# Editing a nanobody against a bacterial DUF2199 protein

The target is a bacterial DUF2199 domain-containing protein. Its site for this nanobody combines short strands, nearby loops, and a helix leading into the C-terminal tail.

Target sequence: MTKASSQSGFLCATCGKYHDELPMEFGANAPAMLANVPEAERQDRCELTDDLCVIDEEFFFIRGCLELPVVDHDDPFIWGVWASLSKESFMRCHEIWQQAGREAQPPFFGWLSTSLPLYPDTLNLKTQVHTRRVGERPFIELEPTEHPLAIEQRSGITMGRVREIAGALLHL

Starting nanobody: QLQLVESGGGLVQAGGSLRLSCTASGSADVMGWFRQGPGKEREFVAVIILEGGLLYYVDSVKGRFTISRDNAKNTLYLQMNSLKSEDTAVYYCAAKTTLEQKDWYWGKGTRVTVSS

Structure prediction before any mutation:
């Protein structure tokens, strides 16, 4: 069951209109470190795909889903984020990219490499990066600290919080 | 007062592509595209949030449109591919200087016409 199939739209406080497409996911197109590389140098220093990033042949990143359970809805809210990995872990992810059964791989340790608005500093929060079936992005699990994002991931959020996030980010 | 100037609109055949540009006079925490079709209300198309590089698209354009930003030029882009007649509209660049700002700054718009 998906959020689209559960009629999870919202009434916008700013415009007064009902929006029948609930924004249940916001994603980043690159890890935060890429912003530190001057644009003129990026072609030479960086490799970036929809799912993988390498900077200076030294820093390695994977795109994943930091899912927050939504306790009053069937589907999670998703932050599309990047996590940094050791070279060894990154090469293993690349090696098994198309390998059926890869979801049995133990998780990889990594650091959250996306800055998320609406939270205290999210950079370098410790993560476990769980490979999922071929064709699915990894699940990003935060270490269970007192950081508000980590609390939200383990405790869940409500549709009210989802509407609050969408309102803050989309102007609504 | 933030000023936004759009360009790149025009006439294009269905299935074609067009790239819109929007140059901002200063920094913005949030930038996006809205559009208003003939006889319709203005609707959201796509947004990019500077912090985190977070993106969001309305479902009707996912996979066909790509929003991007050139921070050095204070310029926002919308690459529109696989255009449909339903995409015909005046496209407006919009921005908020801070995430907390309730009202958007708006450009004057650039017209996109998709012919059959």
């Amino acid at each position: 069951m998906t959020k689209a199939s559960s009629q999870s739209g919202f009434l916008c406080a700013t415009c007064g209109k009902y929006h029948d497409e609930l924004p249940m996911e916001f994603g980043a197109n690159a890890p935060a470190m890429l912003a530190n590389v001057p644009e003129a140098e990026r072609q030479d220093r960086c490799e970036l795909t929809d799912d993988l990033c390498v900077i200076d042949e030294e820093f390695f990143f994977i795109r994943g889903c930091l899912e927050l359970p939504v306790v009053d809805h069937d589907d999670p809210f998703i932050w599309g984020v990047w996590a940094s990995l050791s070279k060894e872990s990154f090469m293993r992810c690349h090696e098994i990219w198309q390998q059926a059964g890869r979801e049995a791989q133990p998780p990889f340790f990594g650091w959250l490499s996306t800055s998320l608005p609406l939270y205290p500093d999210t950079l370098n929060l410790k993560t476990q990066v769980h490979t999922r079936r071929v064709g699915e992005r990894p699940f990003i699990e935060l270490e269970p600290t007192e950081h508000p994002l980590a609390i939200e991931q383990r405790s869940g959020i409500t549709m009210g919080r989802v509407r609050e996030i969408a309102g803050a980010l989309l102007h609504l | 007062q933030l000023q936004l100037v759009e360009s790149g609109g025009g006439l294009v055949q269905a299935g074609g592509s067009l790239r819109l540009s929007c140059t901002a006079s200063g920094s913005a925490d949030v930038m996006g595209w809205f559009r208003q079709g003939p006889g319709k209300e203005r609707e959201f198309v796509a947004v990019i949030i500077l912090e985190g590089g977070l993106l969001y698209y309305v479902d009707s354009v996912k996979g066909r449109f790509t929003i991007s930003r050139d921070n050095a030029k204070n310029t926002l882009y919308l690459q529109m591919n696989s255009l449909k007649s339903e995409d015909t509209a005046v496209y407006y660049c919009a921005a908020k200087t801070t995430l907390e700002q309730k009202d958007w700054y708006w450009g004057k718009g650039t017209r996109v016409t998709v012919s059959s």

Numbering runs sequentially along each chain and follows no antibody scheme. Every structure and outcome here comes from computation, and no affinity has been measured. Each step edits the running best binder, which at first is the starting nanobody.

## Leu54 to Ser

Binder Leu54 rests against target Gly27, Ala28, Trp79, Leu116 and Pro117. What happens with a small, polar serine there?

Computed binding goes down sharply, and the edit is dropped. The model cannot place the variant reliably, probably because serine leaves a largely hydrophobic patch uncovered.

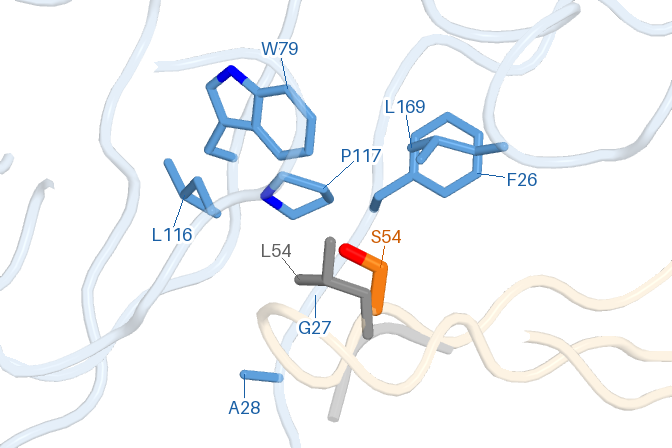
Leu54 to Ser, laid onto the earlier pose near target Trp79, Leu116 and Pro117, with the old side chain gray, the new one orange and target residues blue. The close-ups each come from a single predicted structure, whose polar contacts are dashed; some don't hold up in repeat predictions, and the text doesn't count them.

## Gly52 to His

Binder Gly52 makes a backbone-to-backbone hydrogen bond with target Ser115. What does adding a histidine ring do?

The variant is a poorer predicted binder and is set aside. His52 hydrogen-bonds to target Ser115 and touches Leu116 and Pro117, but binder Glu51 loses its own bond to Ser115 and its contact with Pro117. The ring seems to gain its place at its neighbor's expense.

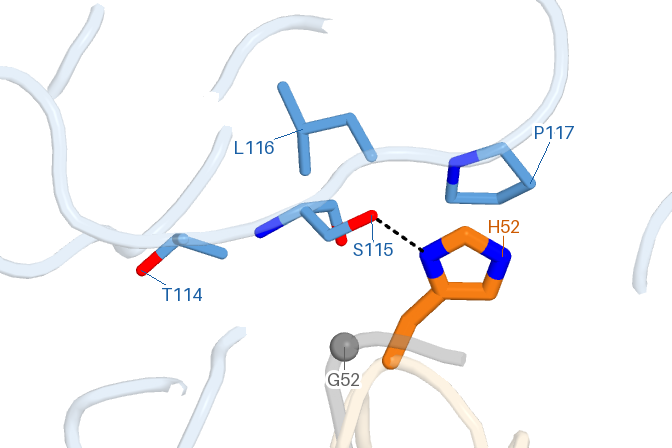
Gly52 to His beside the target loop from Thr114 to Pro117.

## Glu51 to Gln and Leu55 to Ile

Binder Glu51 hydrogen-bonds to target Ser115 and touches Pro117, while binder Leu55 pairs backbones with target Gly27 and touches Asn29. How do glutamine and isoleucine compare?

Computed binding goes up, and both edits enter the running best. Ile55 repeats leucine's contacts. Gln51 keeps glutamate's and also reaches target Leu116, hydrogen-bonding to its backbone. An amide can donate a hydrogen bond where a carboxylate cannot, which may explain the gain, though neither edit is tested alone.

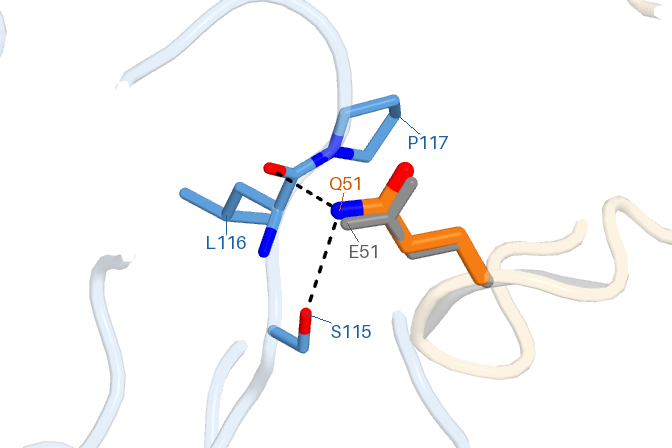
Glu51 to Gln with target Ser115, Leu116 and Pro117.

## Val47 to Phe

Binder Val47 lies against Leu170 in the target's helix. How does a larger hydrophobic side chain fare?

By the model, this variant is far less likely to bind, so valine stays. No dependable pose emerges, perhaps because the ring needs more room than the helix leaves.

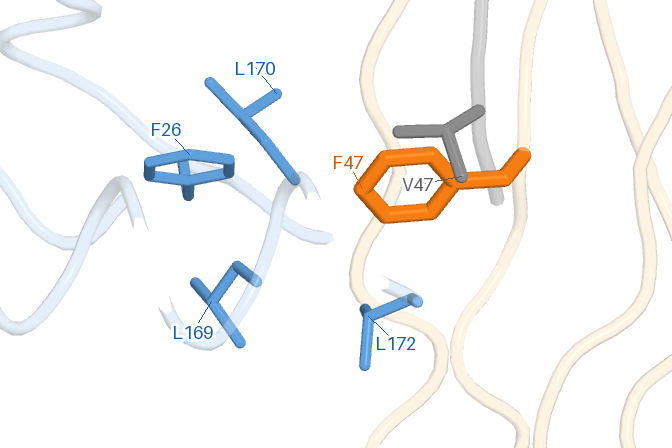
Val47 to Phe near target Phe26, Leu169, Leu170 and Leu172.

## Gly53 to Met and Trp104 to Arg

Binder Gly53 only grazes target Gly27, Ala28 and Asn29, and binder Trp104 brushes target Thr14 and His171. What follows from methionine and arginine at these positions?

The result is a much poorer predicted binder with no settled placement, and both edits are discarded. Such light contacts do not explain the loss. Glycine may permit a tight turn, or tryptophan may support the nanobody's own structure.

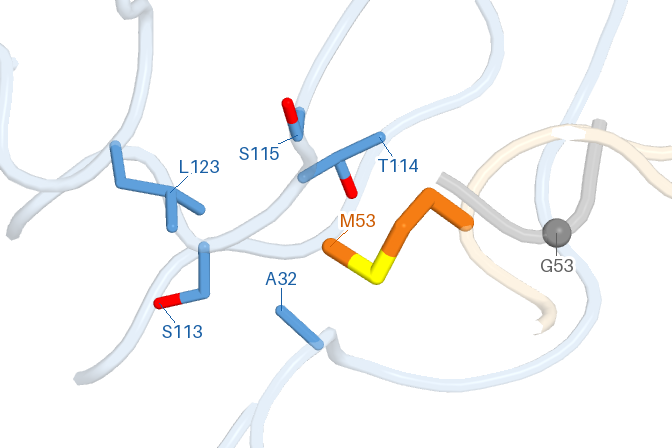
Gly53 to Met with target Ala32, Ser113, Thr114, Ser115 and Leu123.

## Gly52 to Asn and Leu54 to Phe

Binder Gly52 bonds to the backbone of target Ser115, and binder Leu54 now sits among target Phe26, Gly27, Ala28, Trp79, Leu116 and Pro117. What do an amide and an aromatic ring make of these surroundings?

Computed binding goes down steeply, leaving the running best unchanged. The model finds no convincing complex. Added bulk could crowd the target's strand and loop, but either edit could be responsible.

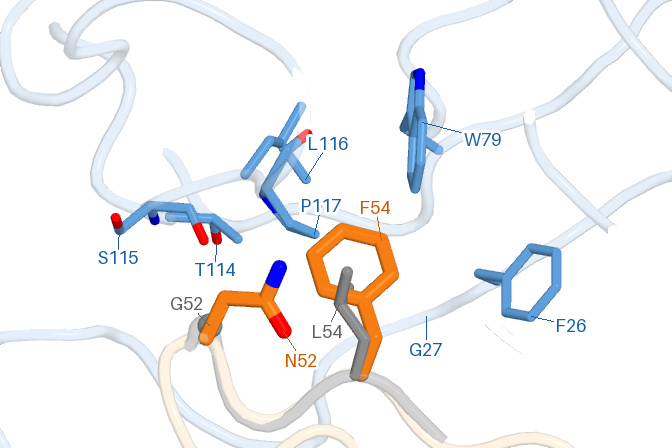
Gly52 to Asn and Leu54 to Phe, laid onto the earlier pose near target Phe26, Trp79 and Ser115.

## Gln51 to Asp and Ile55 to Leu

Binder Gln51 hydrogen-bonds to target Ser115 and Leu116 and touches Pro117, while binder Ile55 meets target Gly27 and Asn29. What if the first becomes aspartate and the second returns to leucine?

This design is far less likely to bind, by the model, and is not kept. Leu55 preserves its contacts, but Asp51 retains only the bond to Ser115. Binder Gly52 loses its backbone bond, and binder Leu54 and Asp59 lose contact with target Ala28 and Glu21, respectively. The short, charged aspartate is the likelier cause, since the starting design accommodates Leu55.

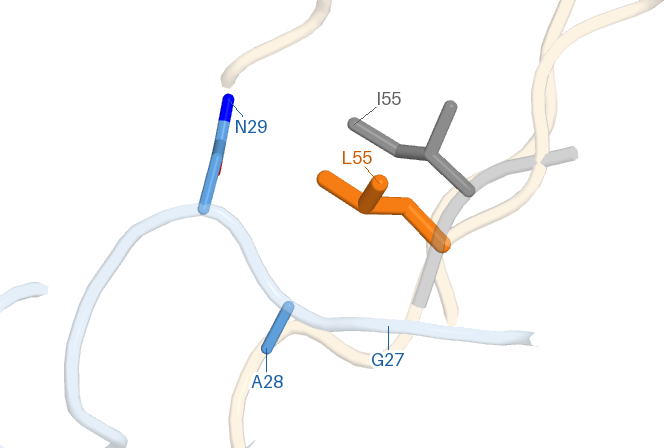
Ile55 to Leu alongside target Gly27, Ala28 and Asn29.

## Tyr56 to His

Binder Tyr56 leans on target Pro23, Phe26 and Leu170. Which way does a smaller, more polar ring move the prediction?

The variant is a better predicted binder and becomes the running best. His56 keeps Pro23 and Phe26, gives up Leu170, and hydrogen-bonds to the backbone of target Glu25. Binder Lys62 gains a salt bridge with Glu25, while binder Asp59 stops pressing against target Glu21. Improved polar pairing along this acidic stretch plausibly outweighs the lost packing.

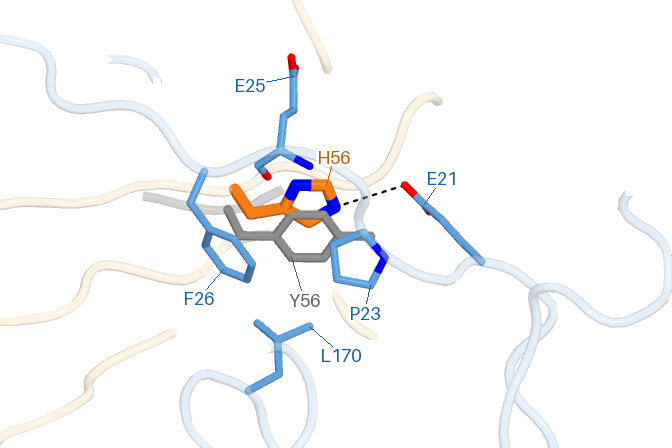
Tyr56 to His among target Glu21, Pro23, Glu25, Phe26 and Leu170.

## Leu54 to His

Binder Leu54 still occupies the patch around target Phe26, Trp79, Leu116 and Pro117. What does histidine do in this setting?

Computed binding goes down a long way, and leucine is retained. There is no trustworthy pose to inspect. Together with the serine and phenylalanine variants, this suggests that the patch needs both leucine's hydrophobicity and its shape.

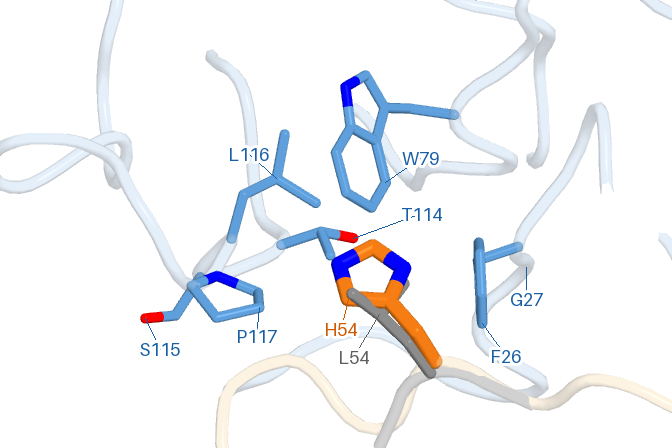
Leu54 to His, laid onto the earlier pose near target Phe26, Trp79 and Leu116.

## Val30 to Ile and Gly52 to Asn

Binder Val30 has only glancing contact with target Leu169, and binder Gly52 holds the backbone of target Ser115. How does the design respond when both grow?

It becomes a far poorer predicted binder that the model cannot position with confidence, so neither edit survives. Both variants containing Asn52 behave this way, which casts suspicion on it without isolating it.

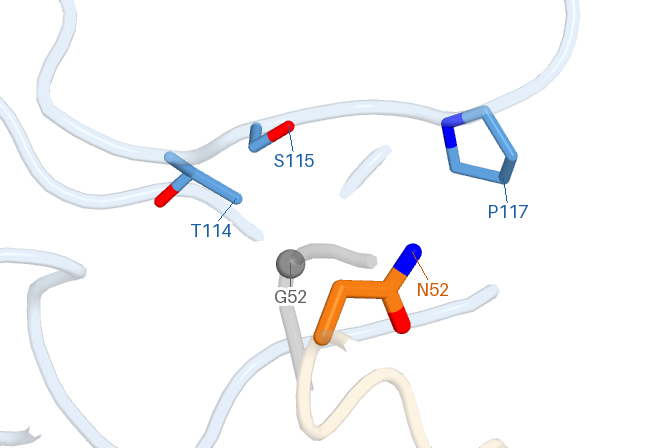
Gly52 to Asn near target Thr114, Ser115 and Pro117.

## Val47 to Tyr

Binder Val47 contacts target Leu170. What about a ring that carries a hydroxyl?

The model rates binding as much less likely, and the running best stands. As with phenylalanine, no reliable complex appears, pointing to bulk as the probable shared problem.

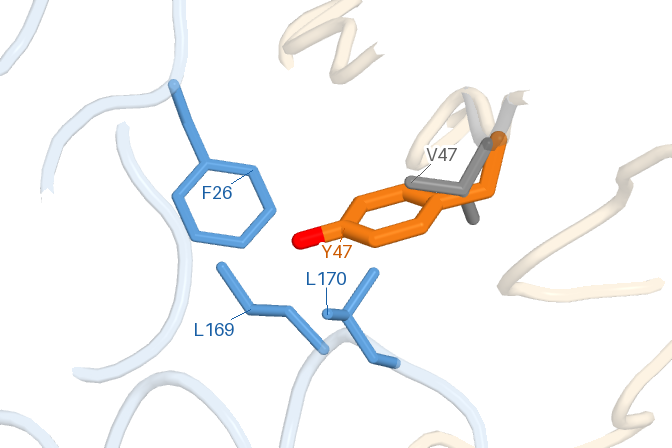
Val47 to Tyr, laid onto the earlier pose near target Phe26, Leu169 and Leu170.

## Val47 to Leu

Leucine is aliphatic like valine and one carbon larger. How does it serve where binder Val47 meets target Leu170?

Computed binding goes down sharply, and valine again stays. Leu47 still touches Leu170, but binder Ile49 loses contact with target Phe26. That small change hardly accounts for so large a drop, although all the replacements tried here fit a space sized for valine.

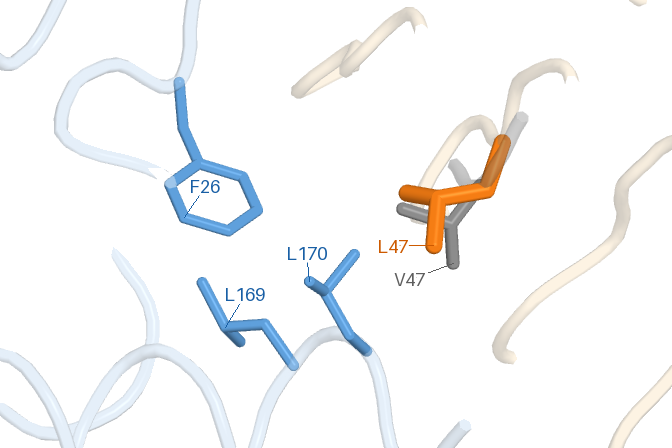
Val47 to Leu with target Phe26, Leu169 and Leu170.

## Lys96 to Arg

Binder Lys96 now just skims target Gly167, Ala168 and Leu170. What comes of carrying the same charge on arginine?

Computed binding goes up, and Arg96 joins the running best. It hydrogen-bonds to the backbone of target Leu169 and both bonds to and lies against His171. Binder Phe44 gains contact with target Leu172, and the backbone of binder Leu99 bonds to His171, though binder Leu54 leaves target Ala28. Arginine's broad group of hydrogen-bond donors probably helps secure the helix end and tail.

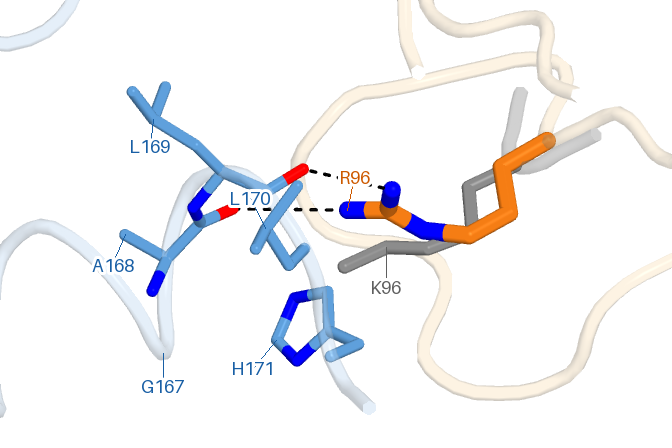
Lys96 to Arg beside target residues Gly167 through His171.

## Leu99 to Pro

Binder Leu99 touches target Leu169 and bonds through its backbone to His171. What is the effect of a rigid proline?

By the model, the variant is less likely to bind, and it is dropped. Pro99 makes no lasting target contact, and binder Arg96 loses its bond to Leu169, although binder Leu54 regains target Ala28. Proline has less reach and no backbone NH, and it may also reshape the loop.

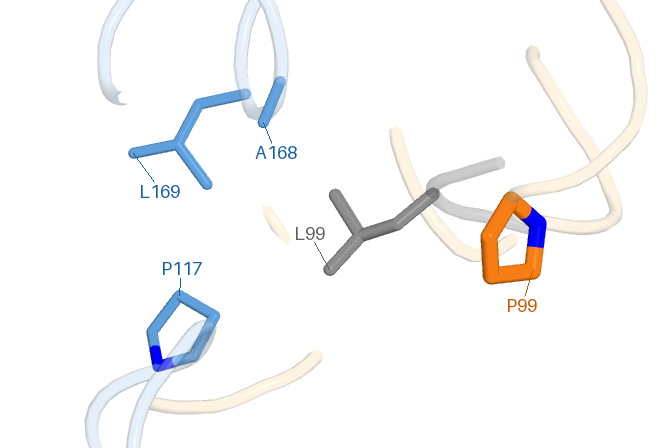
Leu99 to Pro near target Pro117, Ala168 and Leu169.

## Gln51 to His

Binder Gln51 lies along target Ser115, Leu116 and Pro117, hydrogen-bonding to the serine and the leucine's backbone. How does histidine, also a donor and acceptor, compare?

It gives a poorer predicted binder, so glutamine remains. His51 has no consistent contact with the target, and binder Gly52 loses its bond to Ser115, as in the aspartate variant. Glutamine's length and flexibility appear to matter for seating this loop.

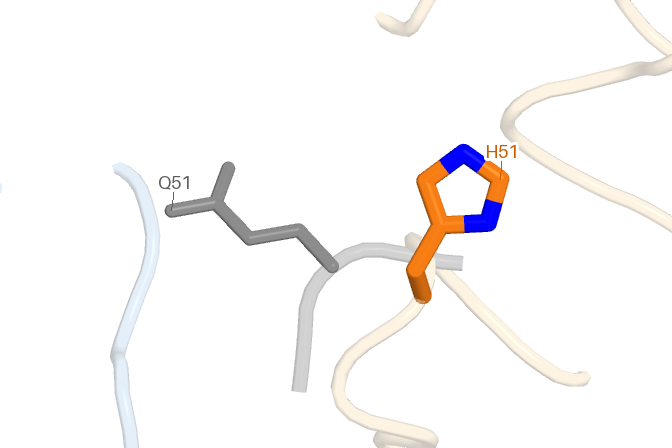
Gln51 to His, with the old binder laid onto the new pose and no target residue close enough to draw.

## Ile55 to Arg

Binder Ile55 pairs backbones with target Gly27 and touches Asn29. What happens with a long, charged side chain?

Computed binding is about the same, and the running best keeps isoleucine. Arg55 makes the same contacts, while binder Phe44 and Leu54 pick up target Leu170 and Ala28, respectively. This position probably works mainly through its backbone.

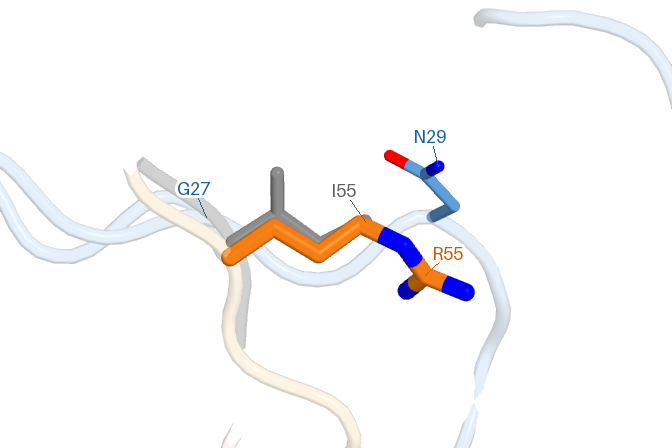
Ile55 to Arg beside target Gly27 and Asn29.

## Arg96 to Val and Glu100 to Tyr

Binder Arg96 hydrogen-bonds to target Leu169 and His171, while binder Glu100 scarcely reaches His171. Where does replacing both charges lead?

Computed binding goes down, and the pair is rejected. Val96 touches His171 without hydrogen bonding, and Tyr100 remains peripheral. Binder Gln101 and Trp104 gain contacts with His171, but binder Phe34 and Phe44 lose target Leu172. The missing arginine bonds are a plausible cause, though tyrosine may contribute.

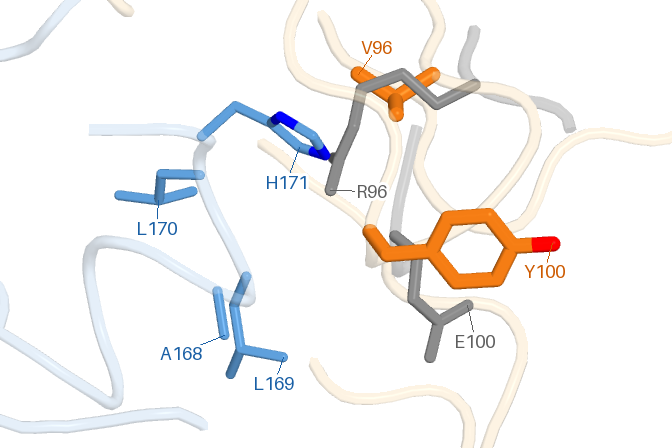
Arg96 to Val and Glu100 to Tyr with target residues Ala168 through His171.

## Leu99 to Gly and Lys102 to Ser

Binder Leu99 engages target Leu169 and His171, and binder Lys102 lightly brushes target Thr14 and His171. What does trimming both do?

The design is less likely to bind, by the model, and is not carried forward. Neither new residue holds a target contact, and the pose shifts. Binder Asp29, Val30 and Leu54 gain contacts around the target's helix end, while the packing on target Leu172 and binder Gln51's bond to target Ser115 disappear. Losing leucine may remove a brace, but the edits are not separated.

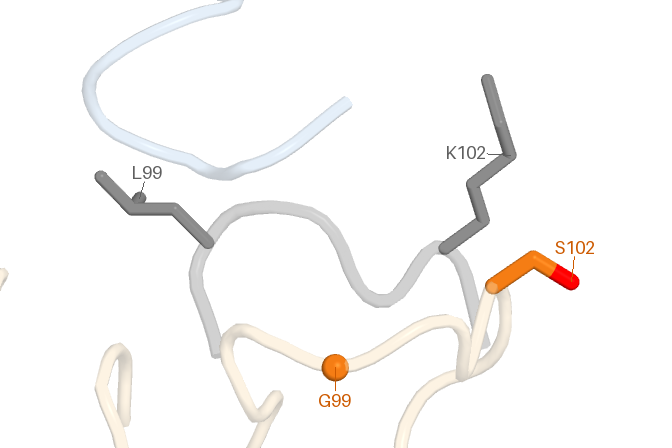
Leu99 to Gly and Lys102 to Ser, with the old binder laid onto the new pose and no target residue close enough to draw.

## The resulting design and the target's preferences

The overall best carries Glu51 to Gln, Leu55 to Ile, Tyr56 to His and Lys96 to Arg. It is a far better predicted binder than the start, with a confidently modelled interface.

Final sequence: QLQLVESGGGLVQAGGSLRLSCTASGSADVMGWFRQGPGKEREFVAVIILQGGLIHYVDSVKGRFTISRDNAKNTLYLQMNSLKSEDTAVYYCAARTTLEQKDWYWGKGTRVTVSS

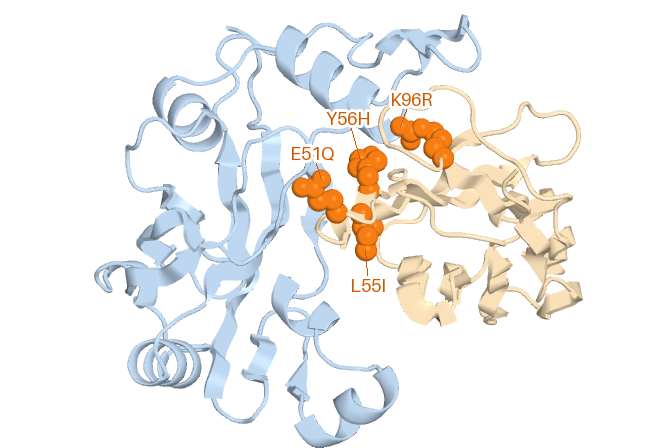
The whole final complex, with the target pale blue, the binder pale orange and side chains that differ from the start as orange spheres.

The predictions favor closely fitted aliphatic side chains at the center: binder Leu54 against target Phe26, Trp79, Leu116 and Pro117, and binder Val47 against target Leu170. Binder Ile49, Phe34 and Phe44 add hydrophobic contacts, though no step tests them.

Around that center, they favor side chains that hydrogen-bond to the target's backbone: binder Gln51 to target Leu116, binder His56 to target Glu25, and binder Arg96 to target Leu169. Binder Gly52 and position 55 pair backbone with backbone, and 55 accepts arginine about as well as isoleucine. Binder Leu99 appears to help Arg96 hold the helix end and target His171.

The predictions argue most strongly against enlarging binder Val47 or making Leu54 polar. They also disfavor histidine at 51 or 52 and proline at 99. Aspartate at 51, asparagine at 52 and phenylalanine at 54 look unfavorable too, as does changing Gly53 with Trp104, but that evidence comes only from paired edits.